# An antibody Fv against the lectin domain of polypeptide N-acetylgalactosaminyltransferase 10

The target was the ricin B-type lectin domain of human polypeptide N-acetylgalactosaminyltransferase 10.

Target sequence: AAWGEIRNVGTGLCADTKHGALGSPLRLEGCVRGRGEAAWNNMQVFTFTWREDIRPGDPQHTKKFCFDAISHTSPVTLYDCHSMKGNQLWKYRKDKTLYHPVSGSCMDCSESDHRIFMNTCNPSSLTQQWLFE

Starting Fv, numbered sequentially along each chain: VH: QVQLVQSGAEVKKPGSSVKVSCKASGGTFRGDHIHWVRQAPGQGLEWMGIIIVSHGEAYYNQRFKGRVTITADESTSTAYMELSSLRSEDTAVYYCARMGLDYYYDEDSNVWGQGTLVTVSS VL: DIVMTQTPLSLSVTPGQPASISCRSSQSLLSSDGDTILHWYLQKPGQSPQLLIYEVSNRFSGVPDRFSGSGSGTDFTLKISRVEAEDVGVYYCMQSLETPPTFGQGTKLEIK

A model of the two together, with the target as the first chain:
């Protein structure tokens, strides 16, 4: 599985769980890679699993929740993984978009309010381009 | 601890339908994924489908498509499986369950109801 | 659907002796990440199924270490090093690599 941080090209910021409860929105925050407490306390590490869902943690220590989107404009939230694809299925495309087939939308973000949300796909938009490293 | 308690045994005629209930307790139902598995007398286990309670979305084994409907009612913490156009070969014990399919195999991911016998006889 | 085939379908064992149950899948259960998505369940008489082994060889919480699993690709084995009376029941292998999850036909273990 690919795993690491999910960094936004347009903002230079990272996807972050913020230690949120299930149902909490995924947040956009300053990347913590290379900081002294990163390993065990890092809420910016994710695994893109073989089921094509995205889970907090490294491949051996993933959490019970998945990136989830319920509509073409909804926030991206963390929710219990069900392993049935659907609203938890993501395609990381060559144009660096995180595409959500069920909604037909792409993951986007806003730096000003720290939101990560679904939006009409625009591969030219730098806020819809993500680096999975 | 999460528990799943099912409705009682039923006797049905061919061509009718049955709706089995599965009441969850001891956990947060909205985050639950409830599977349904059946077992004909003296035979093995067959997965029927799953309800994703938070989204109200169900996924089905294609061999039951068109005959099975799986739903959930958050207000009563209860999942339901309805099987229509019953045949004698639908005689089985029907289980609801929380099952771990990958990554997470904790105690909350191995909880089964007691089973509901449905007998279809003419 | 992935077909799961168990052998033997019935097994009668003297207490304290080992037992071995085989499971074969119609296609590889190896995920693209290198995990093998094959599990073992036990259904004791009059009870609901319970998880024994997940992902080939990992014992579920509370499962005695006399139970072990092995295998890869399409061929898998569940072993009980010393069978006890409480081990009686029907053993199922199950794959969850693909939807629908599918079970083997079961192996009934009896004490003689």
């Amino acid at each position: 599985a690919a795993w690491g941080e999910i960094r936004n090209v347009g903002t230079g910021l990272c996807a972050d769980t913020k230690h949120g409860a299930l149902g909490s929105p995924l947040r956009l925050e300053g990347c913590v890679r290379g900081r002294g407490e990163a390993a065990w306390n890092n809420m910016q590490v994710f695994t893109f699993t073989w089921r094509e869902d995205i889970r907090p943690g490294d491949p051996q220590h993933t959490k019970k929740f998945c990136f989830d989107a319920i509509s073409h404009t909804s926030p991206v939230t963390l929710y219990d993984c069900h392993s049935m694809k659907g609203n938890q299925l993501w395609k990381y495309r060559k144009d660096k978009t995180l595409y959500h087939p069920v909604s037909g939308s792409c993951m986007d973000c806003s730096e000003s309010d720290h939101r990560i949300f679904m939006n009409t796909c625009n591969p030219s938009s730098l806020t819809q381009q993500w680096l999975f490293e | 601890q999460v528990q799943l308690v099912q409705s009682g045994a039923e006797v049905k005629k061919p061509g009718s339908s049955v709706k089995v209930s599965c009441k969850a307790s001891g956990g947060t139902f909205r985050g639950d994924h409830i599977h349904w598995v059946r077992q004909a007398p003296g035979q093995g286990l067959e997965w029927m489908g799953i309800i994703i309670v938070s989204h109200g979305e169900a996924y089905y084994n294609q061999r039951f498509k068109g005959r099975v409907t799986i739903t959930a009612d958050e207000s009563t913490s209860t999942a339901y499986m309805e099987l229509s156009s019953l045949r004698s070969e639908d005689t089985a014990v029907y289980y609801c369950a929380r099952m771990g399919l990958d990554y997470y195999y904790d105690e909350d991911s191995n909880v089964w109801g007691q089973g509901t016998l449905v007998t279809v006889s003419s | 659907d992935i077909v799961m085939t168990q052998t033997p379908l019935s097994l009668s064992v003297t207490p304290g002796q080992p037992a071995s149950i085989s499971c074969r899948s119609s296609q590889s259960l190896l995920s693209s990440d290198g995990d093998t998505i094959l599990h073992w369940y036990l259904q004791k008489p009059g009870q609901s199924p319970q998880l024994l082994i997940y992902e080939v060889s990992n014992r579920f919480s509370g499962v005695p270490d006399r139970f072990s699993g092995s295998g890869s690709g399409t061929d898998f084995t569940l072993k009980i090093s010393r069978v006890e009376a409480e081990d009686v029941g029907v053993y199922y292998c199950m794959q969850s690599l693909e939807t629908p999850p599918t079970f083997g036909q079961g192996t009934k273990l009896e004490i003689k």

Everything said here about binding, structures and outcomes alike, was computed rather than measured.

## The heavy-chain loops around target Tyr79 and Asp80

The first variant combined heavy D32M, heavy H33S and light T36S. Of the original residues, only heavy His33 had steady contacts, hydrogen-bonding to the backbone of target Asp80 and Cys81 and resting against Asp80 and His82. The variant outperformed the start by a wide margin in silico and became the baseline.

Heavy Ser33 bonded to target Asp80 through its backbone, heavy Met32 grazed target Leu22 and Asp80, and light Ser36 stayed out of contact. Nearby, heavy Gly31 gained a main-chain hydrogen bond with target Asp80, and heavy Thr28 reached target Leu22. CDR-H1 probably settled closer to the target, although no single mutation could be credited.

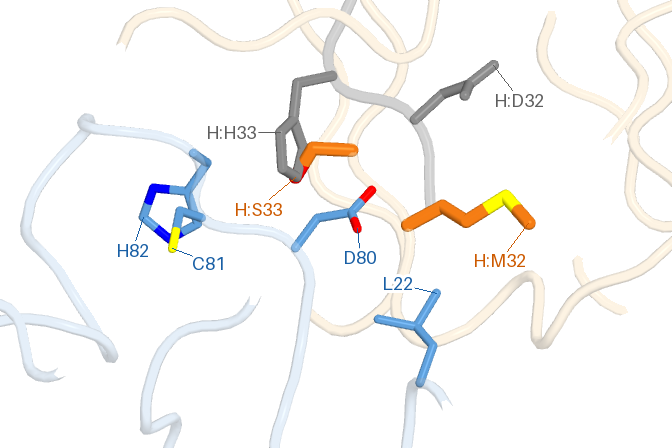
Heavy H33S and D32M beside target Leu22, Asp80 and His82, with old side chains gray, new ones orange and target residues blue. Here and below, any dashes link polar atoms that lie close in one sampled model; the text follows the consensus of the predictions, so the two can differ.

Next came heavy I50T, where isoleucine lay against target His82 and Met84, and light D33W, where aspartate touched target Trp50. The computed result was level with the baseline, so neither was kept. The threonine held only target Met84, while the tryptophan spread over target Ala1, Thr47, Thr49, Trp50 and Pro59. Heavy Thr28 let go of target Leu22, perhaps offsetting the added surface.

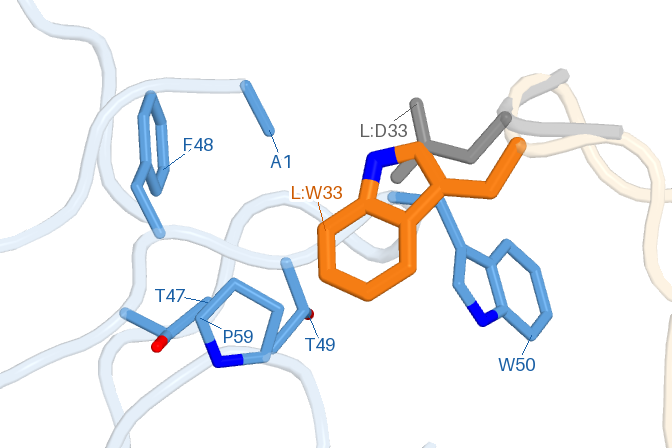
Light D33W with target Ala1, Thr49, Trp50 and Pro59.

Heavy M32Y, heavy S54Y and light D33E replaced residues that, respectively, grazed target Leu22 and Asp80, touched Tyr79 and touched Trp50. This combination underperformed in silico. Heavy Tyr32 only brushed target Asp80, and light Glu33 added a bond to the backbone of target Ala1. Heavy Tyr54 covered target Ile70 and Tyr79 and bonded to Asp68, but heavy His55 lost its own bond to that aspartate and heavy Thr28 left target Leu22. The new contacts may have displaced better ones.

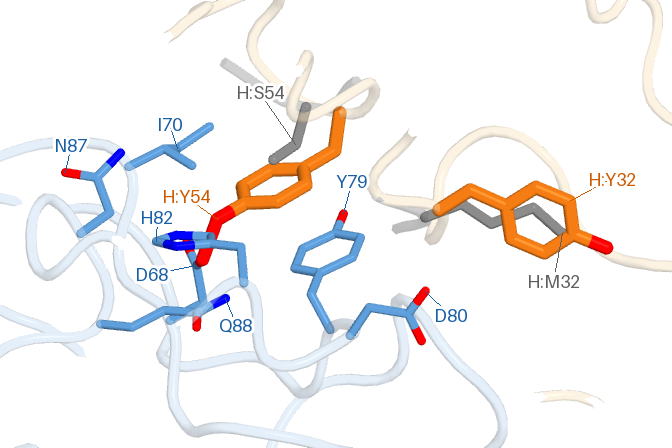
Heavy S54Y and M32Y with target Asp68, Ile70, Tyr79 and Asp80.

Heavy T28Y removed a threonine that touched target Leu22 and bonded to its backbone, while light I37L altered a contact with target Trp50. In silico, the pair made no appreciable difference and was dropped. The tyrosine lay across target Leu22, Gly23 and Tyr79, and the leucine kept Trp50. Heavy His55 lost target Asp68 and Ile70, so gains and losses plausibly cancelled.

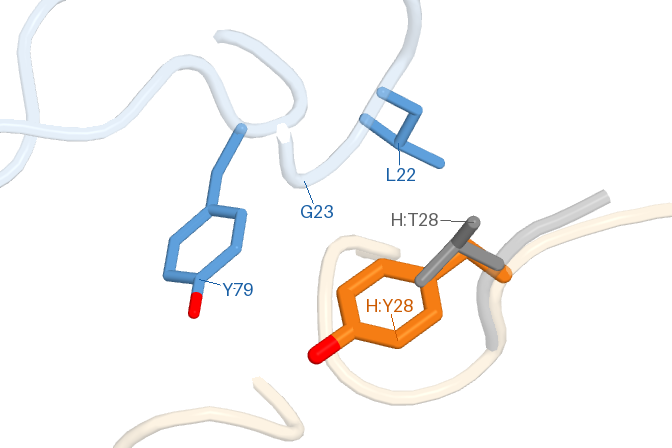
Heavy T28Y with target Leu22, Gly23 and Tyr79.

Heavy S33Y, I52V and D102E came together. The serine had bonded to target Asp80, the isoleucine had covered His82 and Met84, and the aspartate had formed salt bridges with target Arg51 and Arg55 and a hydrogen bond to Ser83. The variant underperformed badly in silico. No reliable complex was predicted, leaving the cause open, though a tyrosine might crowd the close approach of CDR-H1.

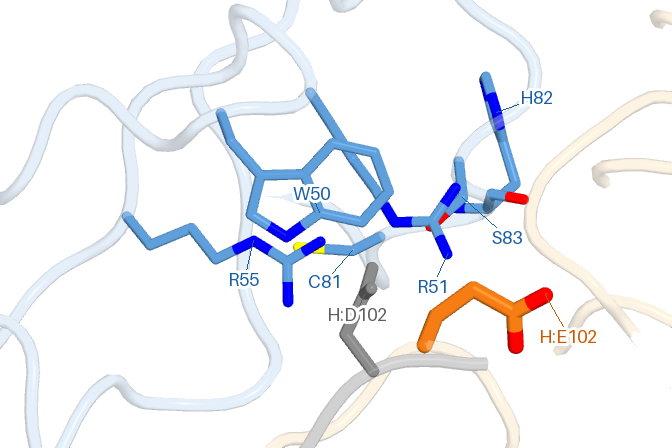
Heavy D102E with target Arg51, Arg55 and Ser83.

## CDR-H2 and target Asp68, Ile70 and Asn87

Heavy H55T replaced a histidine that bonded to target Asp68 and Asn87 and leaned on Ile70. Its companion, heavy D108G, changed a residue whose backbone bonded to target Lys64. Together they underperformed the baseline in silico. The threonine scarcely reached target Asn87 and the glycine scarcely reached Lys64, suggesting that the lost hydrogen bonds were not adequately replaced.

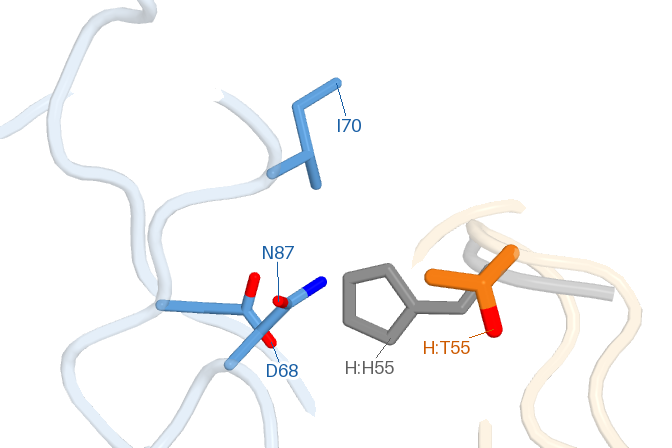
Heavy H55T with target Asp68, Ile70 and Asn87.

Heavy S54Y and light D33E, at the contacts with target Tyr79 and Trp50, then returned without heavy M32Y. The pair also underperformed in silico, so a decline did not require that third mutation. The tyrosine added target Ile70 and the glutamate added Ala1, but heavy Thr28 again lost its bond to target Leu22. A bulky ring in CDR-H2 may have unsettled the neighboring loop.

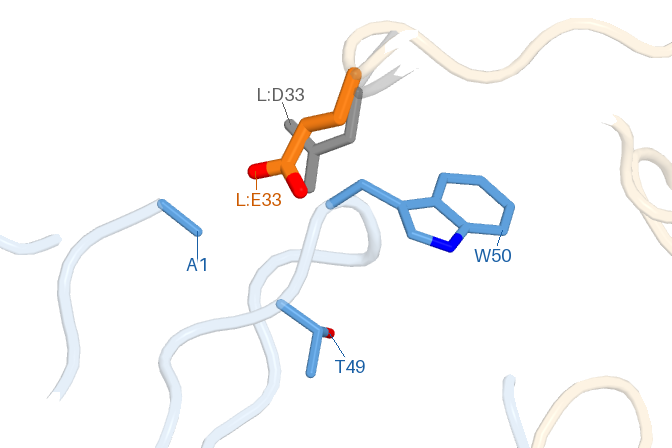
Light D33E with target Ala1, Thr49 and Trp50.

Heavy H55Y revisited the histidine facing target Asp68, Ile70 and Asn87, and heavy Y59F took the hydroxyl off a ring lying on target Met84. The variant roughly matched the baseline in silico and was not retained. The phenylalanine still covered target Met84, so the hydroxyl seemed dispensable. Heavy Tyr55 only skimmed target Ile70, Asn87 and Val102, and the contacts did not explain why losing the histidine's bonds cost so little.

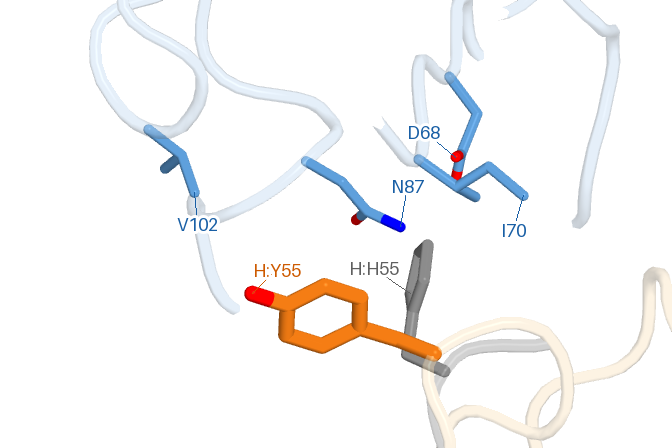
Heavy H55Y with target Asp68, Ile70, Asn87 and Val102.

## CDR-H3, CDR-H1 and the charged target surface

Heavy R98Y and L101Q replaced an arginine that formed a salt bridge with target Asp80, close to Lys64, and a leucine resting on target Ser83. In silico, this variant severely underperformed. Its placement on the target was too uncertain to interpret, but loss of the charge pair was a plausible cause.

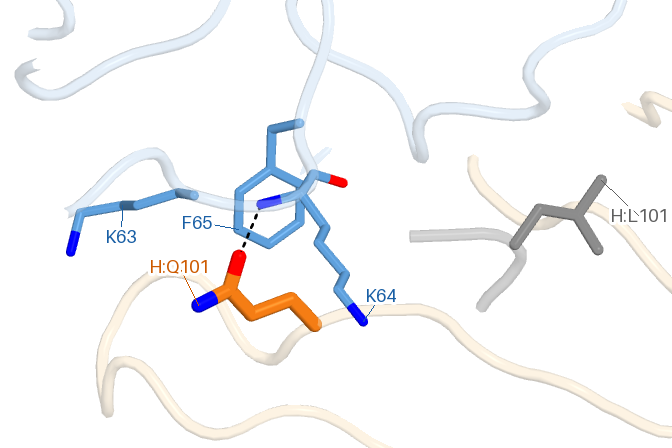
Heavy L101Q with target Lys63, Lys64 and Phe65, the previous binder superimposed on the new pose.

Heavy Y103G removed a ring that touched target Gln60, while light D33E and I37L varied two contacts with target Trp50. Computed performance was essentially unchanged, and the baseline stood. Both light-chain residues stayed on the tryptophan, and the glycine grazed target Arg55, Thr62 and Lys63. Heavy Tyr105 gained bonds to target Arg55 and Thr62, suggesting that the loop could compensate for the missing ring.

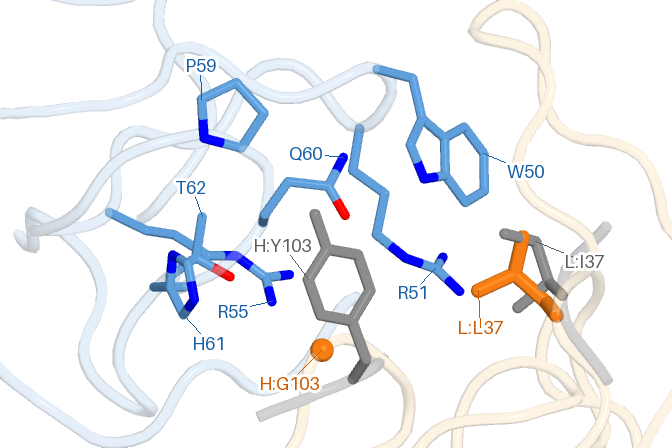
Heavy Y103G and light I37L with target Trp50, Arg55, Gln60 and Thr62.

Heavy R98D reversed the charge paired with target Asp80, and light Y54H changed a framework residue with no steady contact. The result underperformed by a large margin in silico, with no dependable binding geometry. Repulsion between the aspartates was a reasonable explanation, though the light-chain mutation could not be excluded.

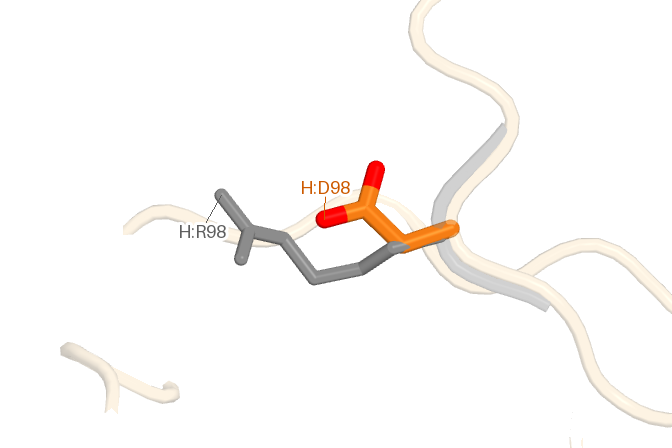
Heavy R98D, with the previous binder superimposed on the new pose.

Heavy T28N and S33N changed the residues bonded to target Leu22 and Asp80, respectively. They greatly underperformed in silico. Heavy Asn28 preserved the threonine's contacts, whereas heavy Asn33 bonded to the backbone of target Asp80 and Cys81 and touched His82, much like the starting histidine. The main-chain bond from heavy Gly31 disappeared, consistent with a larger residue at heavy position 33 holding the loop away.

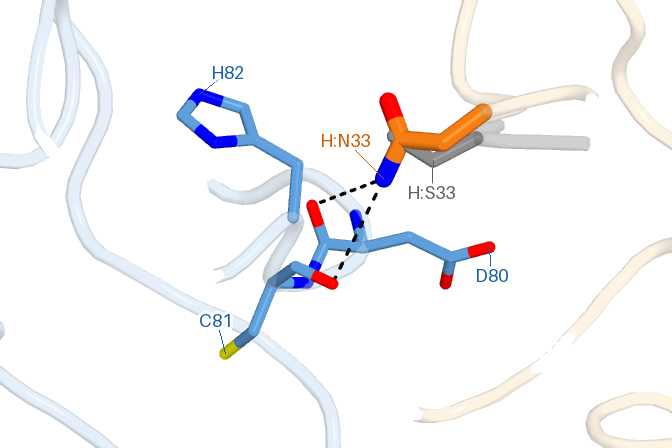
Heavy S33N with target Asp80, Cys81 and His82.

Heavy M32R replaced the methionine grazing target Leu22 and Asp80, and heavy D102W replaced the aspartate paired with target Arg51 and Arg55. This variant underperformed sharply in silico. The Fv shifted, and heavy Arg32 formed a salt bridge with target Asp80 but came near the positive Lys64. The tryptophan touched both target arginines and bonded to Ser83, yet could not balance their charge. Either electrostatic change could have contributed.

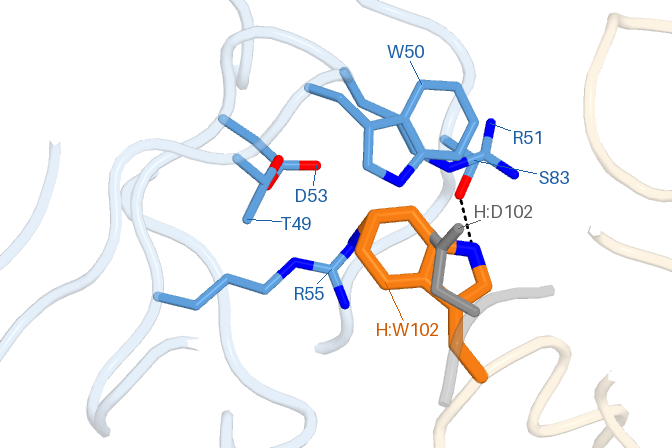
Heavy D102W with target Arg51, Asp53, Arg55 and Ser83.

Heavy G31I, S54N and Y103E altered the main-chain partner of target Asp80 and the residues touching target Tyr79 and Gln60. The trio underperformed heavily in silico and gave no trustworthy pose. A branched side chain in place of glycine might obstruct the backbone approach, but the three effects could not be separated.

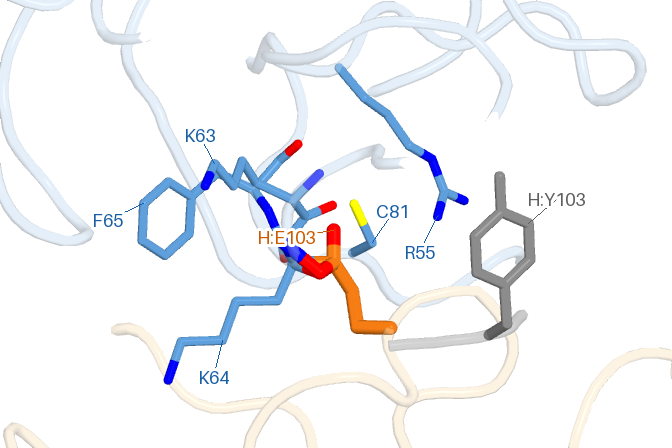
Heavy Y103E with target Arg55, Lys63 and Lys64, the previous binder superimposed on the new pose.

Heavy T28Y and Y103G were then paired, replacing the threonine on target Leu22 and the tyrosine on target Gln60. The variant outperformed the baseline in silico and took its place. Heavy Tyr28 lay against target Leu22 and Gly23, and heavy Gly103 lightly touched target Arg55 and Thr62. An aromatic cover for the leucine and a more flexible CDR-H3 may have worked together. Each mutation had appeared in a neutral variant containing light I37L, and the contacts did not settle why this pairing did better.

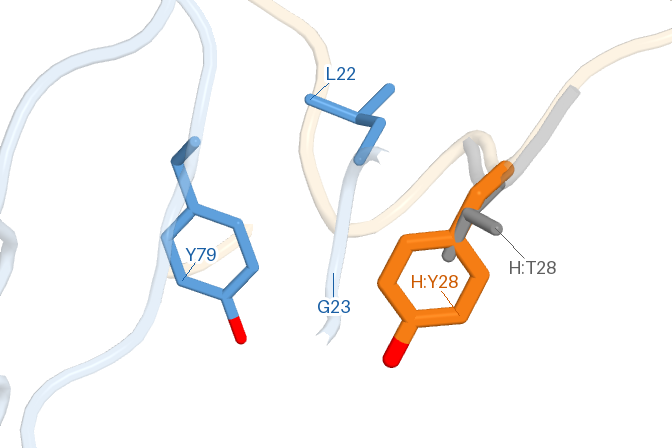
Heavy T28Y beside target Leu22, Gly23 and Tyr79.

On this background, heavy R98Y removed the salt bridge to target Asp80, and heavy G103Q added a side chain where glycine had grazed target Arg55 and Thr62. In silico, the pair underperformed by a long way. The tyrosine bonded to target Lys64 and Asp80, the glutamine found no steady partner, and heavy Ser33 lost its bond to target Asp80. Hydrogen bonds were apparently a poor substitute for the arginine's charge, although it was never mutated alone.

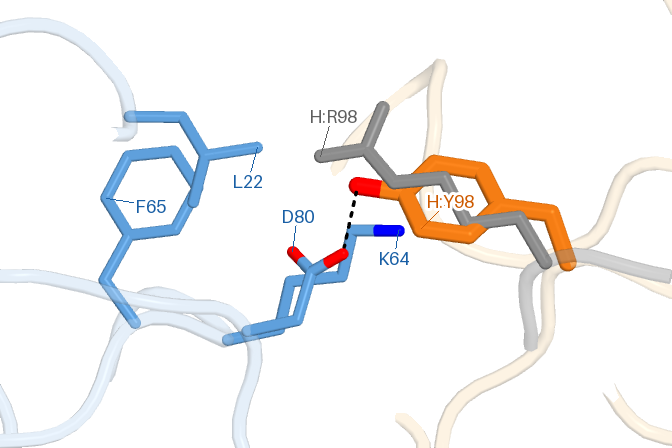
Heavy R98Y with target Leu22, Lys64, Phe65 and Asp80.

## The contacts with target Leu22, Trp50 and Tyr79

Heavy Y28N and M32S put small polar residues in place of the ring on target Leu22 and Gly23 and the methionine near Leu22 and Asp80. They underperformed drastically in silico, and the Fv could not be placed reliably. Losing nonpolar surface around the target leucine was a possible reason.

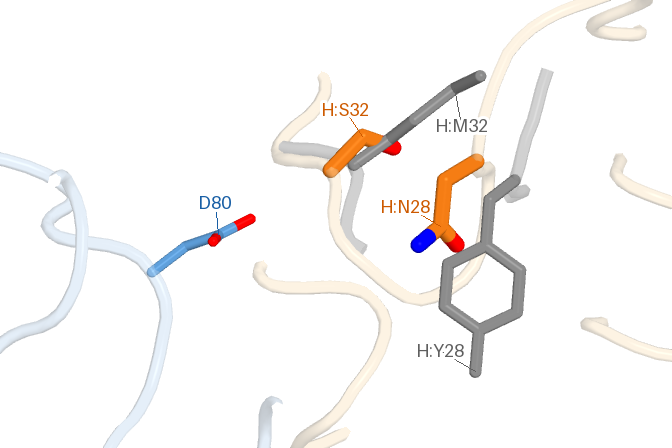
Heavy Y28N and M32S with target Asp80, the previous binder superimposed on the new pose.

Heavy M32D restored the starting aspartate where methionine grazed target Leu22 and Asp80, while light S31H replaced a serine on target Trp50. This too strongly underperformed in silico. The Fv adopted a different pose, with the aspartate out of contact and the histidine brushing target His19 and Lys63. An acid near target Asp80 may have been unfavorable, or the histidine may not have fitted beside Trp50.

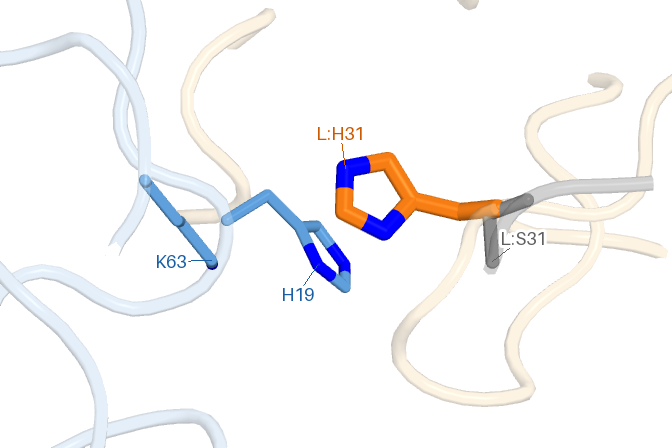
Light S31H with target His19 and Lys63, the previous binder superimposed on the new pose.

Heavy S54V changed the serine against target Tyr79, and light V56A changed a residue with no steady contact. The variant outperformed the baseline in silico, and both mutations were kept. Heavy Val54 touched target Ile70 as well as Tyr79, while light Ala56 remained out of contact. A compact hydrophobic group probably suited this patch better than bulky tyrosine or polar asparagine, though its effect was not isolated.

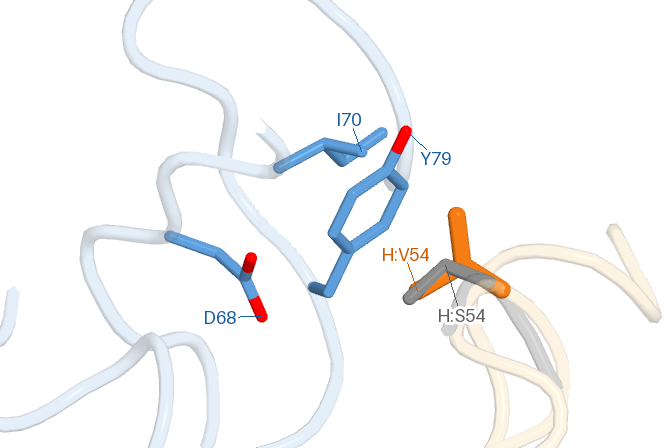
Heavy S54V with target Asp68, Ile70 and Tyr79.

## The interface as a whole

That last variant was the best overall. It carried heavy T28Y, D32M, H33S, S54V and Y103G with light T36S and V56A, had a confidently predicted interface, and far outperformed the start in silico.

Final Fv: VH: QVQLVQSGAEVKKPGSSVKVSCKASGGYFRGMSIHWVRQAPGQGLEWMGIIIVVHGEAYYNQRFKGRVTITADESTSTAYMELSSLRSEDTAVYYCARMGLDGYYDEDSNVWGQGTLVTVSS VL: DIVMTQTPLSLSVTPGQPASISCRSSQSLLSSDGDSILHWYLQKPGQSPQLLIYEASNRFSGVPDRFSGSGSGTDFTLKISRVEAEDVGVYYCMQSLETPPTFGQGTKLEIK

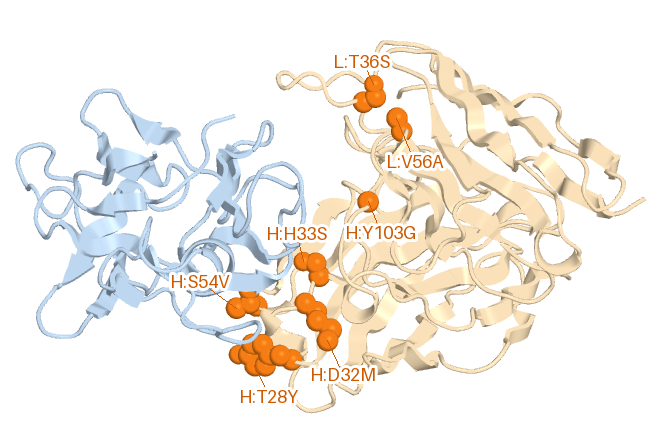
The final complex, with the target pale blue, the binder pale orange and side chains that differ from the start as orange spheres.

The predictions favored a binder that approached target Asp80 closely, with small residues at heavy positions 31 and 33 making backbone hydrogen bonds and heavy Arg98 supplying the opposite charge. They also favored heavy Asp102 against target Arg51 and Arg55. Around these polar contacts, the preferred surfaces were largely nonpolar: heavy Tyr28 and Met32 near target Leu22, heavy Val54 on target Ile70 and Tyr79, and heavy Trp47, Ile50, Ile52 and Tyr59 over the patch formed by target His82 and Met84. Light Ser31, Asp33, Ile37 and Leu97 surrounded target Trp50, while heavy position 103 needed no side chain.

With the caveat that mutations always came in groups, the predictions argued against replacing heavy Arg98 or Asp102, enlarging heavy positions 31 and 33, putting polar or charged residues at heavy 32, or placing a large ring at heavy 54. They favored keeping the salt bridges and the close backbone fit over simply adding contact area.